# Substitutions in a minibinder against the NrdR ATP-cone domain

The binder covers a largely helical surface on the ATP-cone domain of the transcriptional repressor NrdR from Lactobacillus delbrueckii subsp. bulgaricus. This surface mixes nonpolar and charged side chains and is bordered by short strands and loops. The binder has 66 residues and two helices.

Target sequence: LLVIKNDGTREAFSREKILNGVAAACQKRPVTSEQLNKLVDNVENRIRAKGVSEIYSKEIGELVMDQLADIDDVAYIRFASIYRQFTDMSS

Starting binder sequence: NFLRRRRNPKIRRRAYRAGSKYSPPIYRYLFGGGDDEEAEEEFNKAATKFADATDEIVEDVEAEEQ

Predicted structure:
């Protein structure tokens, strides 16, 4: 499974990067390691269910936001604020 | 409470603005192909600063609205 990055390069899928990203978004929030690991598991399962060999990093970001929306409002705001900089053609 | 913060326009606007300050190293690590030790270190620093900034934003907005 390859991730297509914003610059068009391809990178091997990394659970660690996803986990690092959501853990950073959840700093100082009442979110447990169990919740973080379950979030990443759910994202991986949704990606596997697509049955594809390549996925855009933007698609992974959307899956993460869907999960964070149910977990913590501030973590969601943090992640979405970064994600939207590049989907909305930043200013 | 959960939905209130996420839908608060002052919090959303200020968080978006703060995100633009810290987003380059965060975006590079997560979405842009940065995968070396330097990229991860800069990600961690920027992510911590951004988390602190959003905590301050929420605190300030909630104080203003009381």
């Amino acid at each position: 499974l390859l991730v297509i990055k914003n610059d068009g390069t391809r990178e091997a899928f990394s659970r660690e990067k996803i986990l690092n990203g959501v853990a950073a978004a959840c700093q100082k929030r009442p979110v447990t390691s169990e919740q973080l690991n379950k979030l990443v598991d759910n994202v991986e399962n949704r990606i596997r269910a697509k049955g594809v060999s390549e996925i855009y990093s933007k698609e992974i970001g959307e899956l993460v936001m869907d999960q964070l929306a149910d977990i913590d409002d501030v973590a969601y705001i943090r992640f979405a604020s970064i994600y939207r900089q590049f989907t909305d053609m930043s200013s | 409470n959960f939905l209130r913060r996420r839908r608060n326009p002052k919090i959303r606007r200020r968080a978006y603005r703060a995100g633009s300050k810290y987003s380059p190293p965060i975006y590079r690590y997560l979405f842009g192909g940065g995968d070396d030790e330097e990229a991860e270190e800069e990600f961690n620093k920027a992510a911590t600063k951004f988390a602190d900034a959003t905590d301050e934003i929420v605190e300030d907005v909630e104080a203003e609205e009381q």

All structures and binding effects described here are computed, and however reasonable they seem, none has been measured. Each step applies substitutions to the incumbent, the best design so far, and is judged against it. Substituted positions belong to the binder, and their contact partners to the target.

## Step 1: F43P/A47D

In the second helix, F43 packs against the target's N20 and A24, while A47 grazes A24 and Q27. The pair is predicted to weaken binding greatly, and no reliable pose emerges. Proline probably disrupts the helix as well as removing an aromatic contact, though the added charge may also contribute.

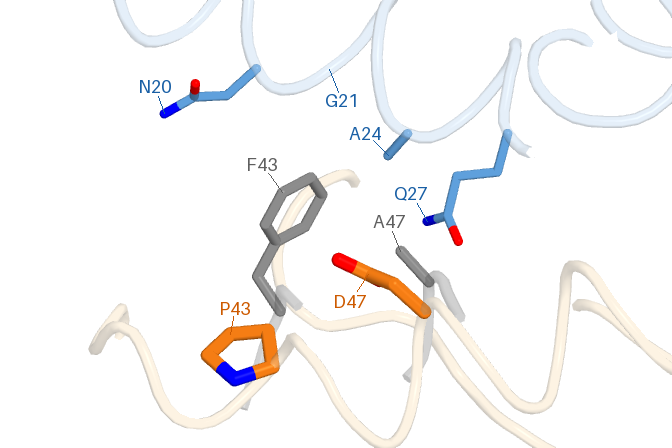
F43P/A47D laid onto the earlier pose near target N20, G21, A24 and Q27, with old side chains gray, new ones orange and target residues blue. The close-ups each come from a single predicted structure, whose polar contacts are dashed; the text counts only contacts that most of the models share.

## Step 2: Y29A/D55E

Y29, in the first helix, rests on the target's K17 and hydrogen-bonds to K17 and N20. D55, in the second, forms a salt bridge with R78. The modelled interaction gets weaker, and the binder's placement becomes uncertain. Since glutamate keeps the charge, losing the tyrosine is the likelier cause.

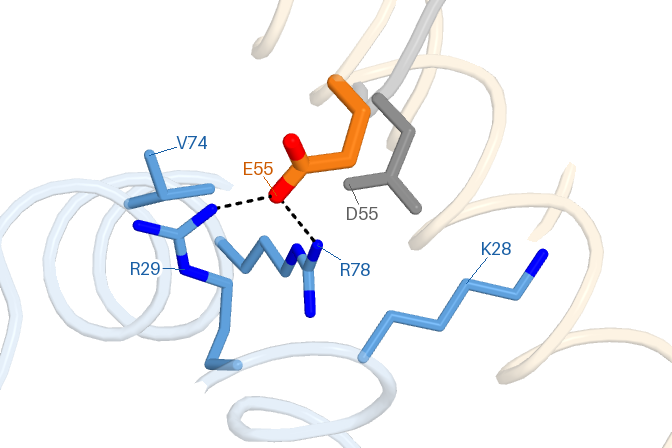
D55E with target K28, R29, V74 and R78.

## Step 3: R5A/A15G/F50L

R5, in the N-terminal loop, lies against the target's D73 and near the like-charged R29. A15 skims I77 and S81, and F50 packs on R78, S81 and I82. These substitutions are predicted to destabilize the complex severely, leaving no dependable pose. Leucine may cover less surface than the ring, and glycine may loosen the first helix.

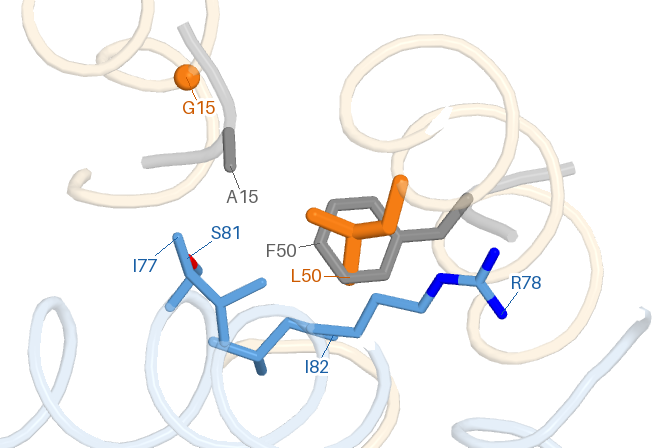
F50L and A15G with target I77, R78, S81 and I82.

## Step 4: R12F/Y27I

Both positions lie in the first helix. R12 sits near the target's similarly charged R84, while Y27 hydrogen-bonds to N6 and packs on N6 and F86. The pair is predicted to boost binding greatly and becomes the incumbent.

F12 now lies against A80, S81 and R84, and I27 against Q85 and F86. Trading charge repulsion for packing is a plausible explanation, although isoleucine may share the credit.

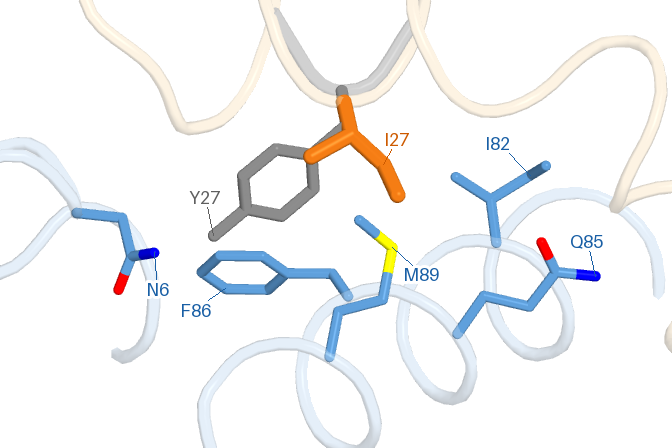
Y27I with target N6, I82, Q85, F86 and M89.

## Step 5: I26M/E40Q/D55K

I26 packs on the target's I82. E40 hydrogen-bonds to N20 but lies near the acidic E16, and D55 pairs with K28 and R78. Predicted binding is about the same, so the incumbent stays. M26 keeps the I82 contact, while Q40 and K55 only brush the target. Either the lost salt bridges matter little, or relief of repulsion at E16 offsets them.

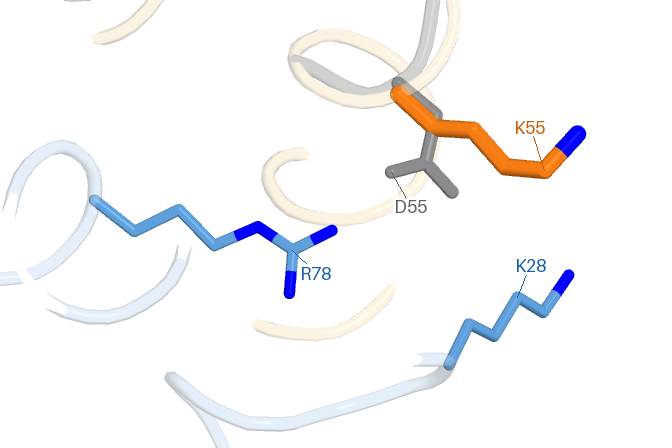
D55K with target K28 and R78.

## Step 6: S23A/G33P

S23, in the first helix, hydrogen-bonds to the target's Q85. G33, in the loop between the helices, lightly touches K5, D7, T9 and E11. The modelled interaction gets stronger, and both substitutions are carried forward.

A23 packs on Q85, P33 packs on D7, and the binder's G34 gains a backbone hydrogen bond to E11. Proline may hold the loop in a useful shape, while alanine favors the helix.

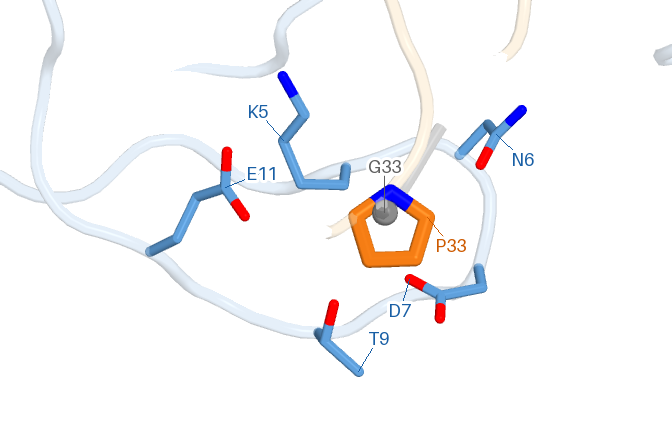
G33P with target K5, N6, D7, T9 and E11.

## Step 7: R4P/F43T

R4, in the N-terminal loop, has only a glancing contact with the target's A69, and F43 covers N20 and A24. The pair is predicted to diminish binding sharply. P4 merely skims D73, and T43 makes no lasting contact. Threonine is probably too short to replace the ring.

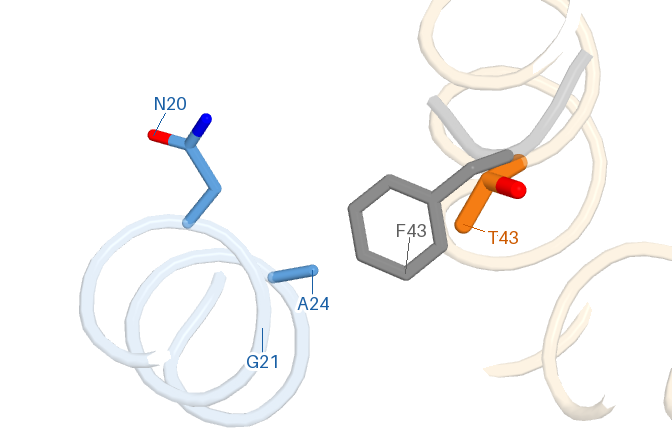
F43T with target N20, G21 and A24.

## Step 8: G19N/E40A

G19, in the first helix, grazes the target's I82 and Q85, and E40 lies near E16. The change is predicted to weaken binding. N19 packs on I82 and Q85 and hydrogen-bonds to the S81 backbone, while A40 loses touch with the target. These contacts do not explain the decline, though confining a polar amide may carry a cost.

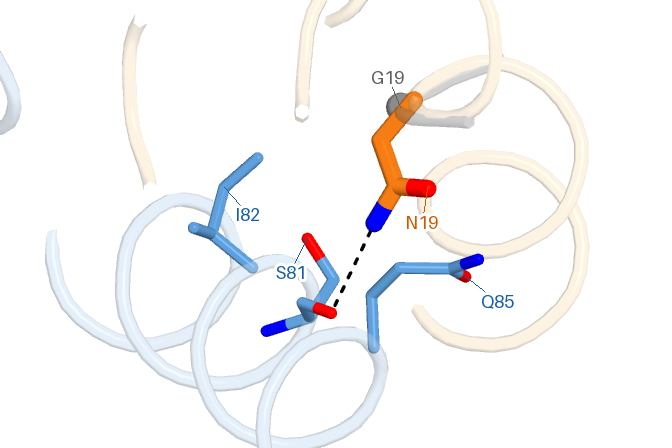
G19N with target S81, I82 and Q85.

## Step 9: A23L/F31M/A47K

A23 rests on the target's Q85, and A47 lightly touches A24 and Q27. F31 packs on S57, Y83 and F86 and shares a backbone hydrogen bond with N6. The modelled interaction gets much weaker.

L23 shifts to I82, and K47 packs on A24. M31 touches K5 and F86 but loses S57, Y83 and the N6 bond. That site may need an aromatic ring, although the larger side chains at 23 and 47 could also disturb the fit.

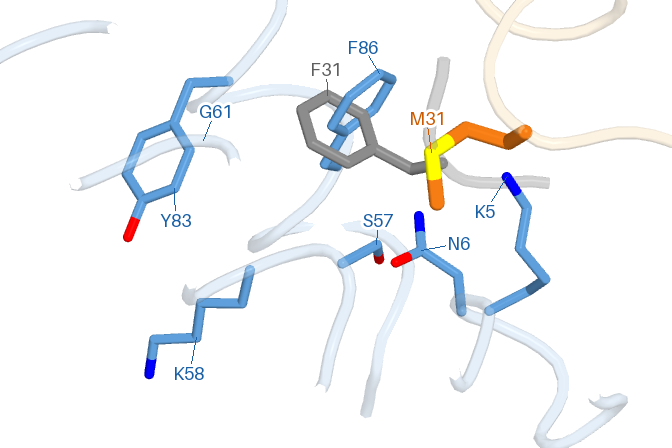
F31M with target K5, N6, S57, K58, G61, Y83 and F86.

## Step 10: A23S/F50Q

A23 packs on the target's Q85, and F50 on R78 and I82. Restoring serine and introducing glutamine is predicted to destabilize the complex strongly. S23 hydrogen-bonds to Q85 again, and Q50 to S81 and the R78 backbone, but the packing between position 50 and I82 disappears. Polar bonds appear to be a poor exchange for that nonpolar contact.

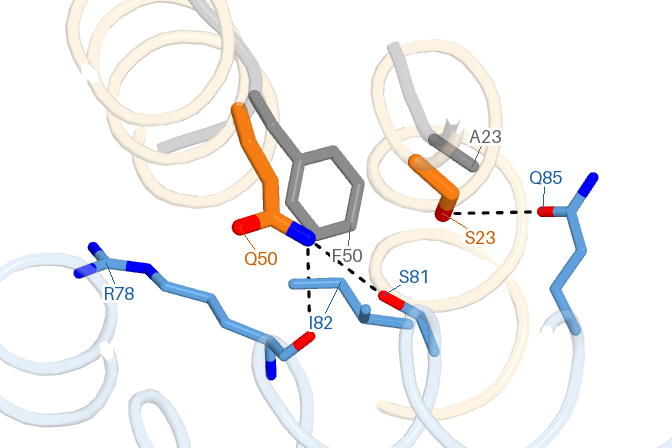
F50Q and A23S with target R78, S81, I82 and Q85.

## Step 11: Y16F/S20P/G34A

Y16, in the first helix, packs on the target's R84 and Q85 and hydrogen-bonds to Q85 and D88. S20 grazes Q85, and the G34 backbone bonds to E11 and K17. Together the substitutions are predicted to weaken binding greatly.

F16 packs on S81 and R84 without tyrosine's hydrogen bonds, P20 presses on Q85, and A34 loses K17. The missing hydroxyl, a proline within the helix and a less flexible loop are all possible causes.

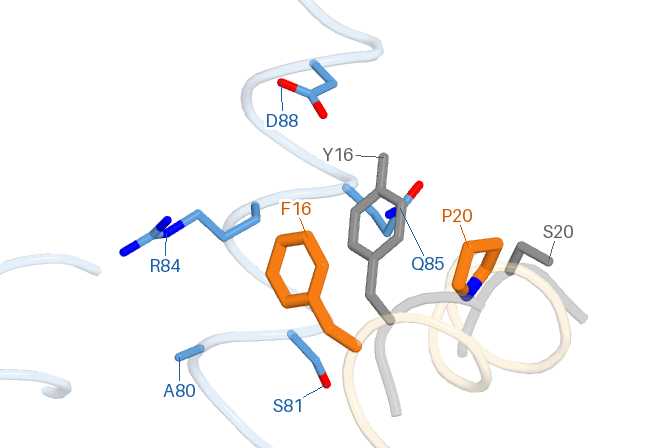
Y16F and S20P with target A80, S81, R84, Q85 and D88.

## Step 12: Y16F/F43Q/T54A

Y16 engages the target's R84, Q85 and D88, F43 covers N20 and A24, and T54 packs on and hydrogen-bonds to R78. The modelled interaction gets far weaker, with no trustworthy pose. Both helices lose interacting groups at once, so the cost cannot be assigned to one position.

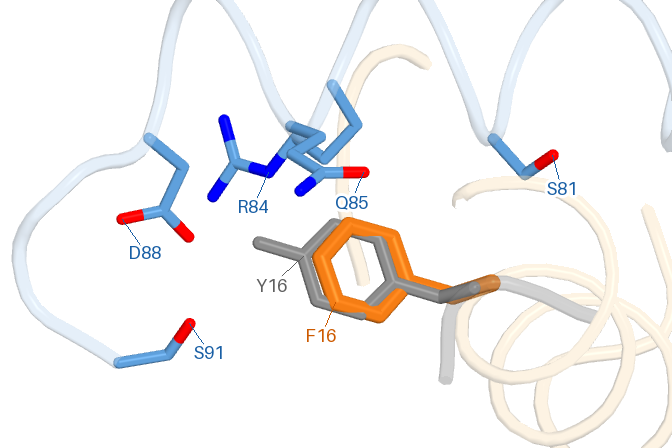
Y16F with target S81, R84, Q85, D88 and S91.

## Step 13: G19A/E40K/A53E

G19 barely reaches the target's I82 and Q85, E40 faces the like-charged E16, and A53 has no stable contact. The set is predicted to stabilize the complex and becomes the incumbent.

A19 packs on S81, K40 forms a salt bridge with E16, and E53 stays off the target. Removing the charge at 40 brought no net gain in steps 5 and 8, so reversing it may be what helps, along with a helix-favoring alanine at 19.

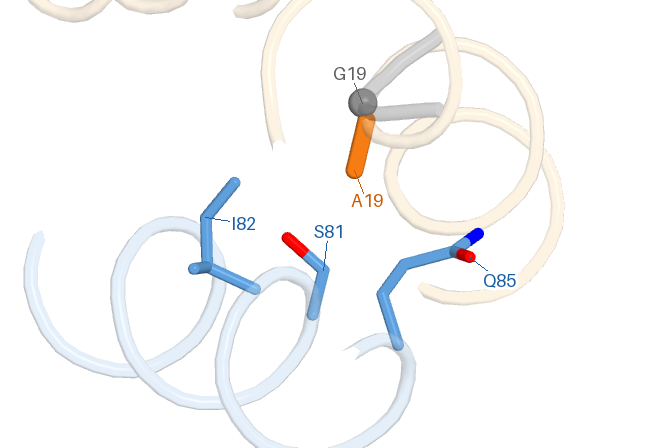
G19A with target S81, I82 and Q85.

## Step 14: P24G/N44Q

Neither P24 in the first helix nor N44 in the second touches the target consistently. Predicted binding is essentially unchanged, and the incumbent is retained. G24 remains out of contact and Q44 only brushes the target's Q27, suggesting that both positions are peripheral.

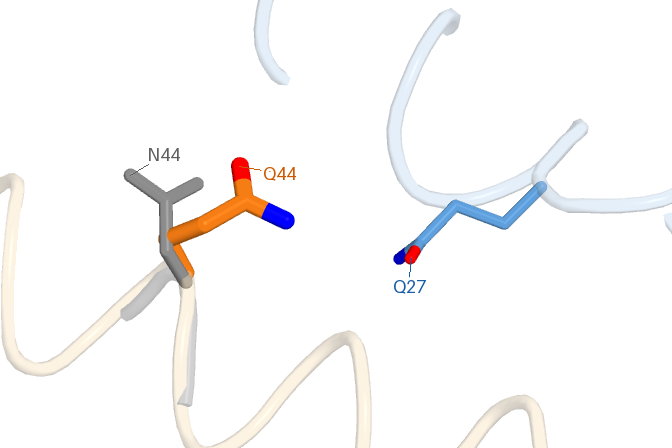
N44Q with target Q27.

## Step 15: L3W/R7A/L30A

L3 has no steady partner. R7, in the same loop, pairs with the target's D73, hydrogen-bonds to the A69 backbone and packs on Y76. The L30 backbone bonds to K5. The set is predicted to diminish binding.

W3 reaches R84 and A30 keeps the K5 bond, but A7 retains only the Y76 contact. Losing arginine's polar interactions, and perhaps leucine's bulk, seems to outweigh the added packing.

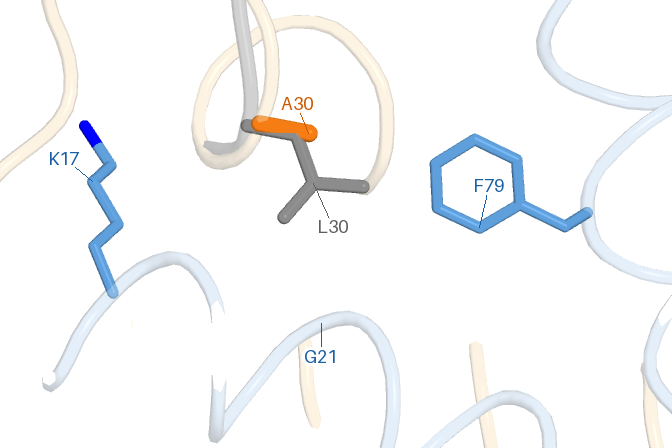
L30A with target K17, G21 and F79.

## Step 16: I11L/N44Q

I11, in the first helix, packs on the target's I77, while N44 has no regular partner. The modelled interaction holds roughly level, and neither substitution is kept. L11 still meets I77 and Q44 makes no lasting contact, so either aliphatic side chain appears adequate at 11.

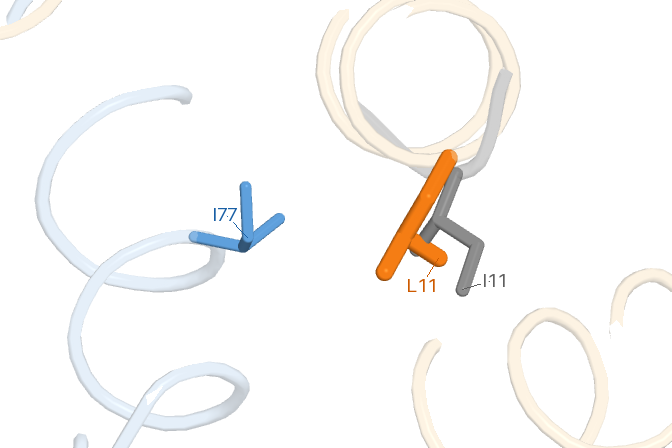
I11L with target I77.

## Step 17: L30M/F43I

L30 bonds through its backbone to the target's K5, and F43 lies on N20 and A24. The pair is predicted to destabilize the complex severely. M30 adds packing on G21 and F79, but I43 loses contact with the target. Every replacement of F43 has accompanied a large decline, which suggests that hydrophobicity without the ring's reach is insufficient.

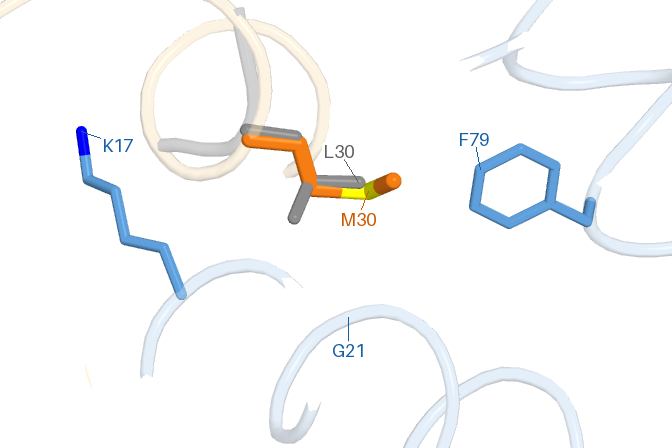
L30M with target K17, G21 and F79.

## Step 18: I11L/E41A/K45R

I11 rests on the target's I77, whereas E41 and K45 in the second helix have no steady partners. Predicted binding hardly moves, leaving the incumbent in place. L11 again preserves the I77 contact, and A41 and R45 remain off the interface, which probably explains the tolerance.

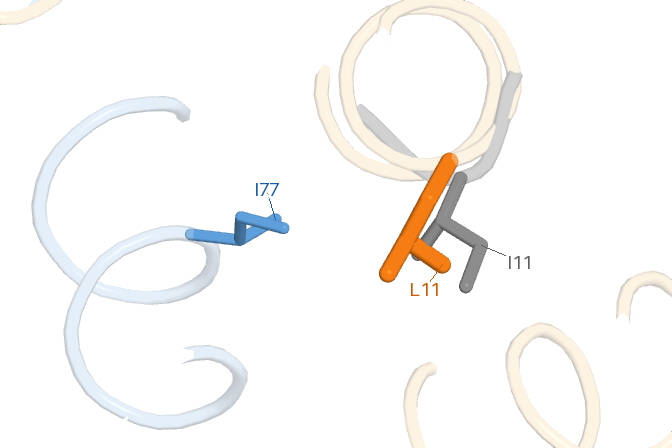
I11L with target I77.

## Step 19: S20D/L30Y/K40I

S20 skims the target's Q85, the L30 backbone bonds to K5, and K40 pairs with E16. The modelled interaction gets weaker.

D20 still only grazes Q85. Y30 packs on G21, F79 and I82 and hydrogen-bonds to the G21 backbone, but I40 gives up the salt bridge. The binder's loop also loses backbone bonds from G32 to K17 and from G34 to E11. These losses may outweigh the new packing.

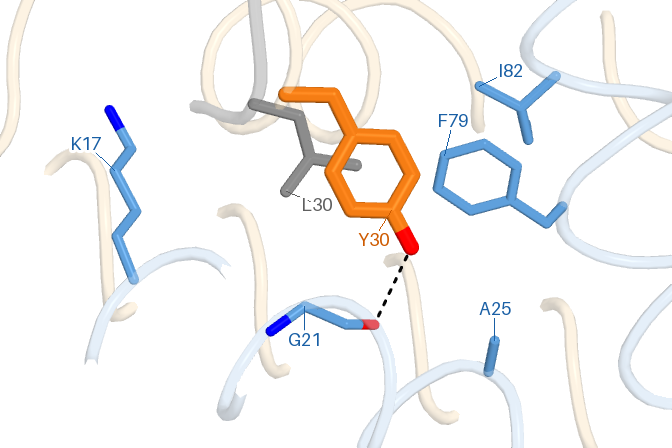
L30Y with target K17, G21, A25, F79 and I82.

## The resulting design

The best design is the incumbent from step 13, carrying R12F/G19A/S23A/Y27I/G33P/E40K/A53E. It is predicted to bind far more strongly than the starting design, with a confidently modelled interface.

Final binder sequence: NFLRRRRNPKIFRRAYRAASKYAPPIIRYLFGPGDDEEAKEEFNKAATKFADETDEIVEDVEAEEQ

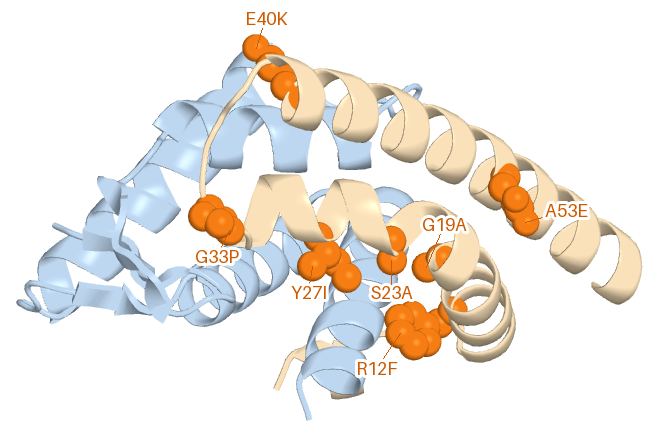
The whole final complex, with the target pale blue, the binder pale orange and side chains that differ from the start as orange spheres.

## What the predictions favor

Because substitutions came in groups, preferences at individual positions are inferences. The predictions favor aromatic side chains at the core of the interface: F43 over the target's N20 and A24, F50 on R78 and I82, F31 against S57, Y83 and F86, and F12 on A80 and S81. Tyrosines at 16 and 29 combine packing with hydrogen bonds. Alanine suits 19 and 23, isoleucine 27, leucine 30 and proline loop position 33.

At the edges, the models favor positive side chains opposite target acids, with K40 facing E16 and R7 facing D73. Binder positions 24, 41, 44 and 45 appear tolerant, as does 11 for leucine.

The predictions argue against replacing the interface aromatics, putting proline at helical positions 20 or 43, and placing like charges opposite the target's R84 or E16. Extra contacts from larger side chains at 19 or 30 bring no predicted gain in the combinations tried.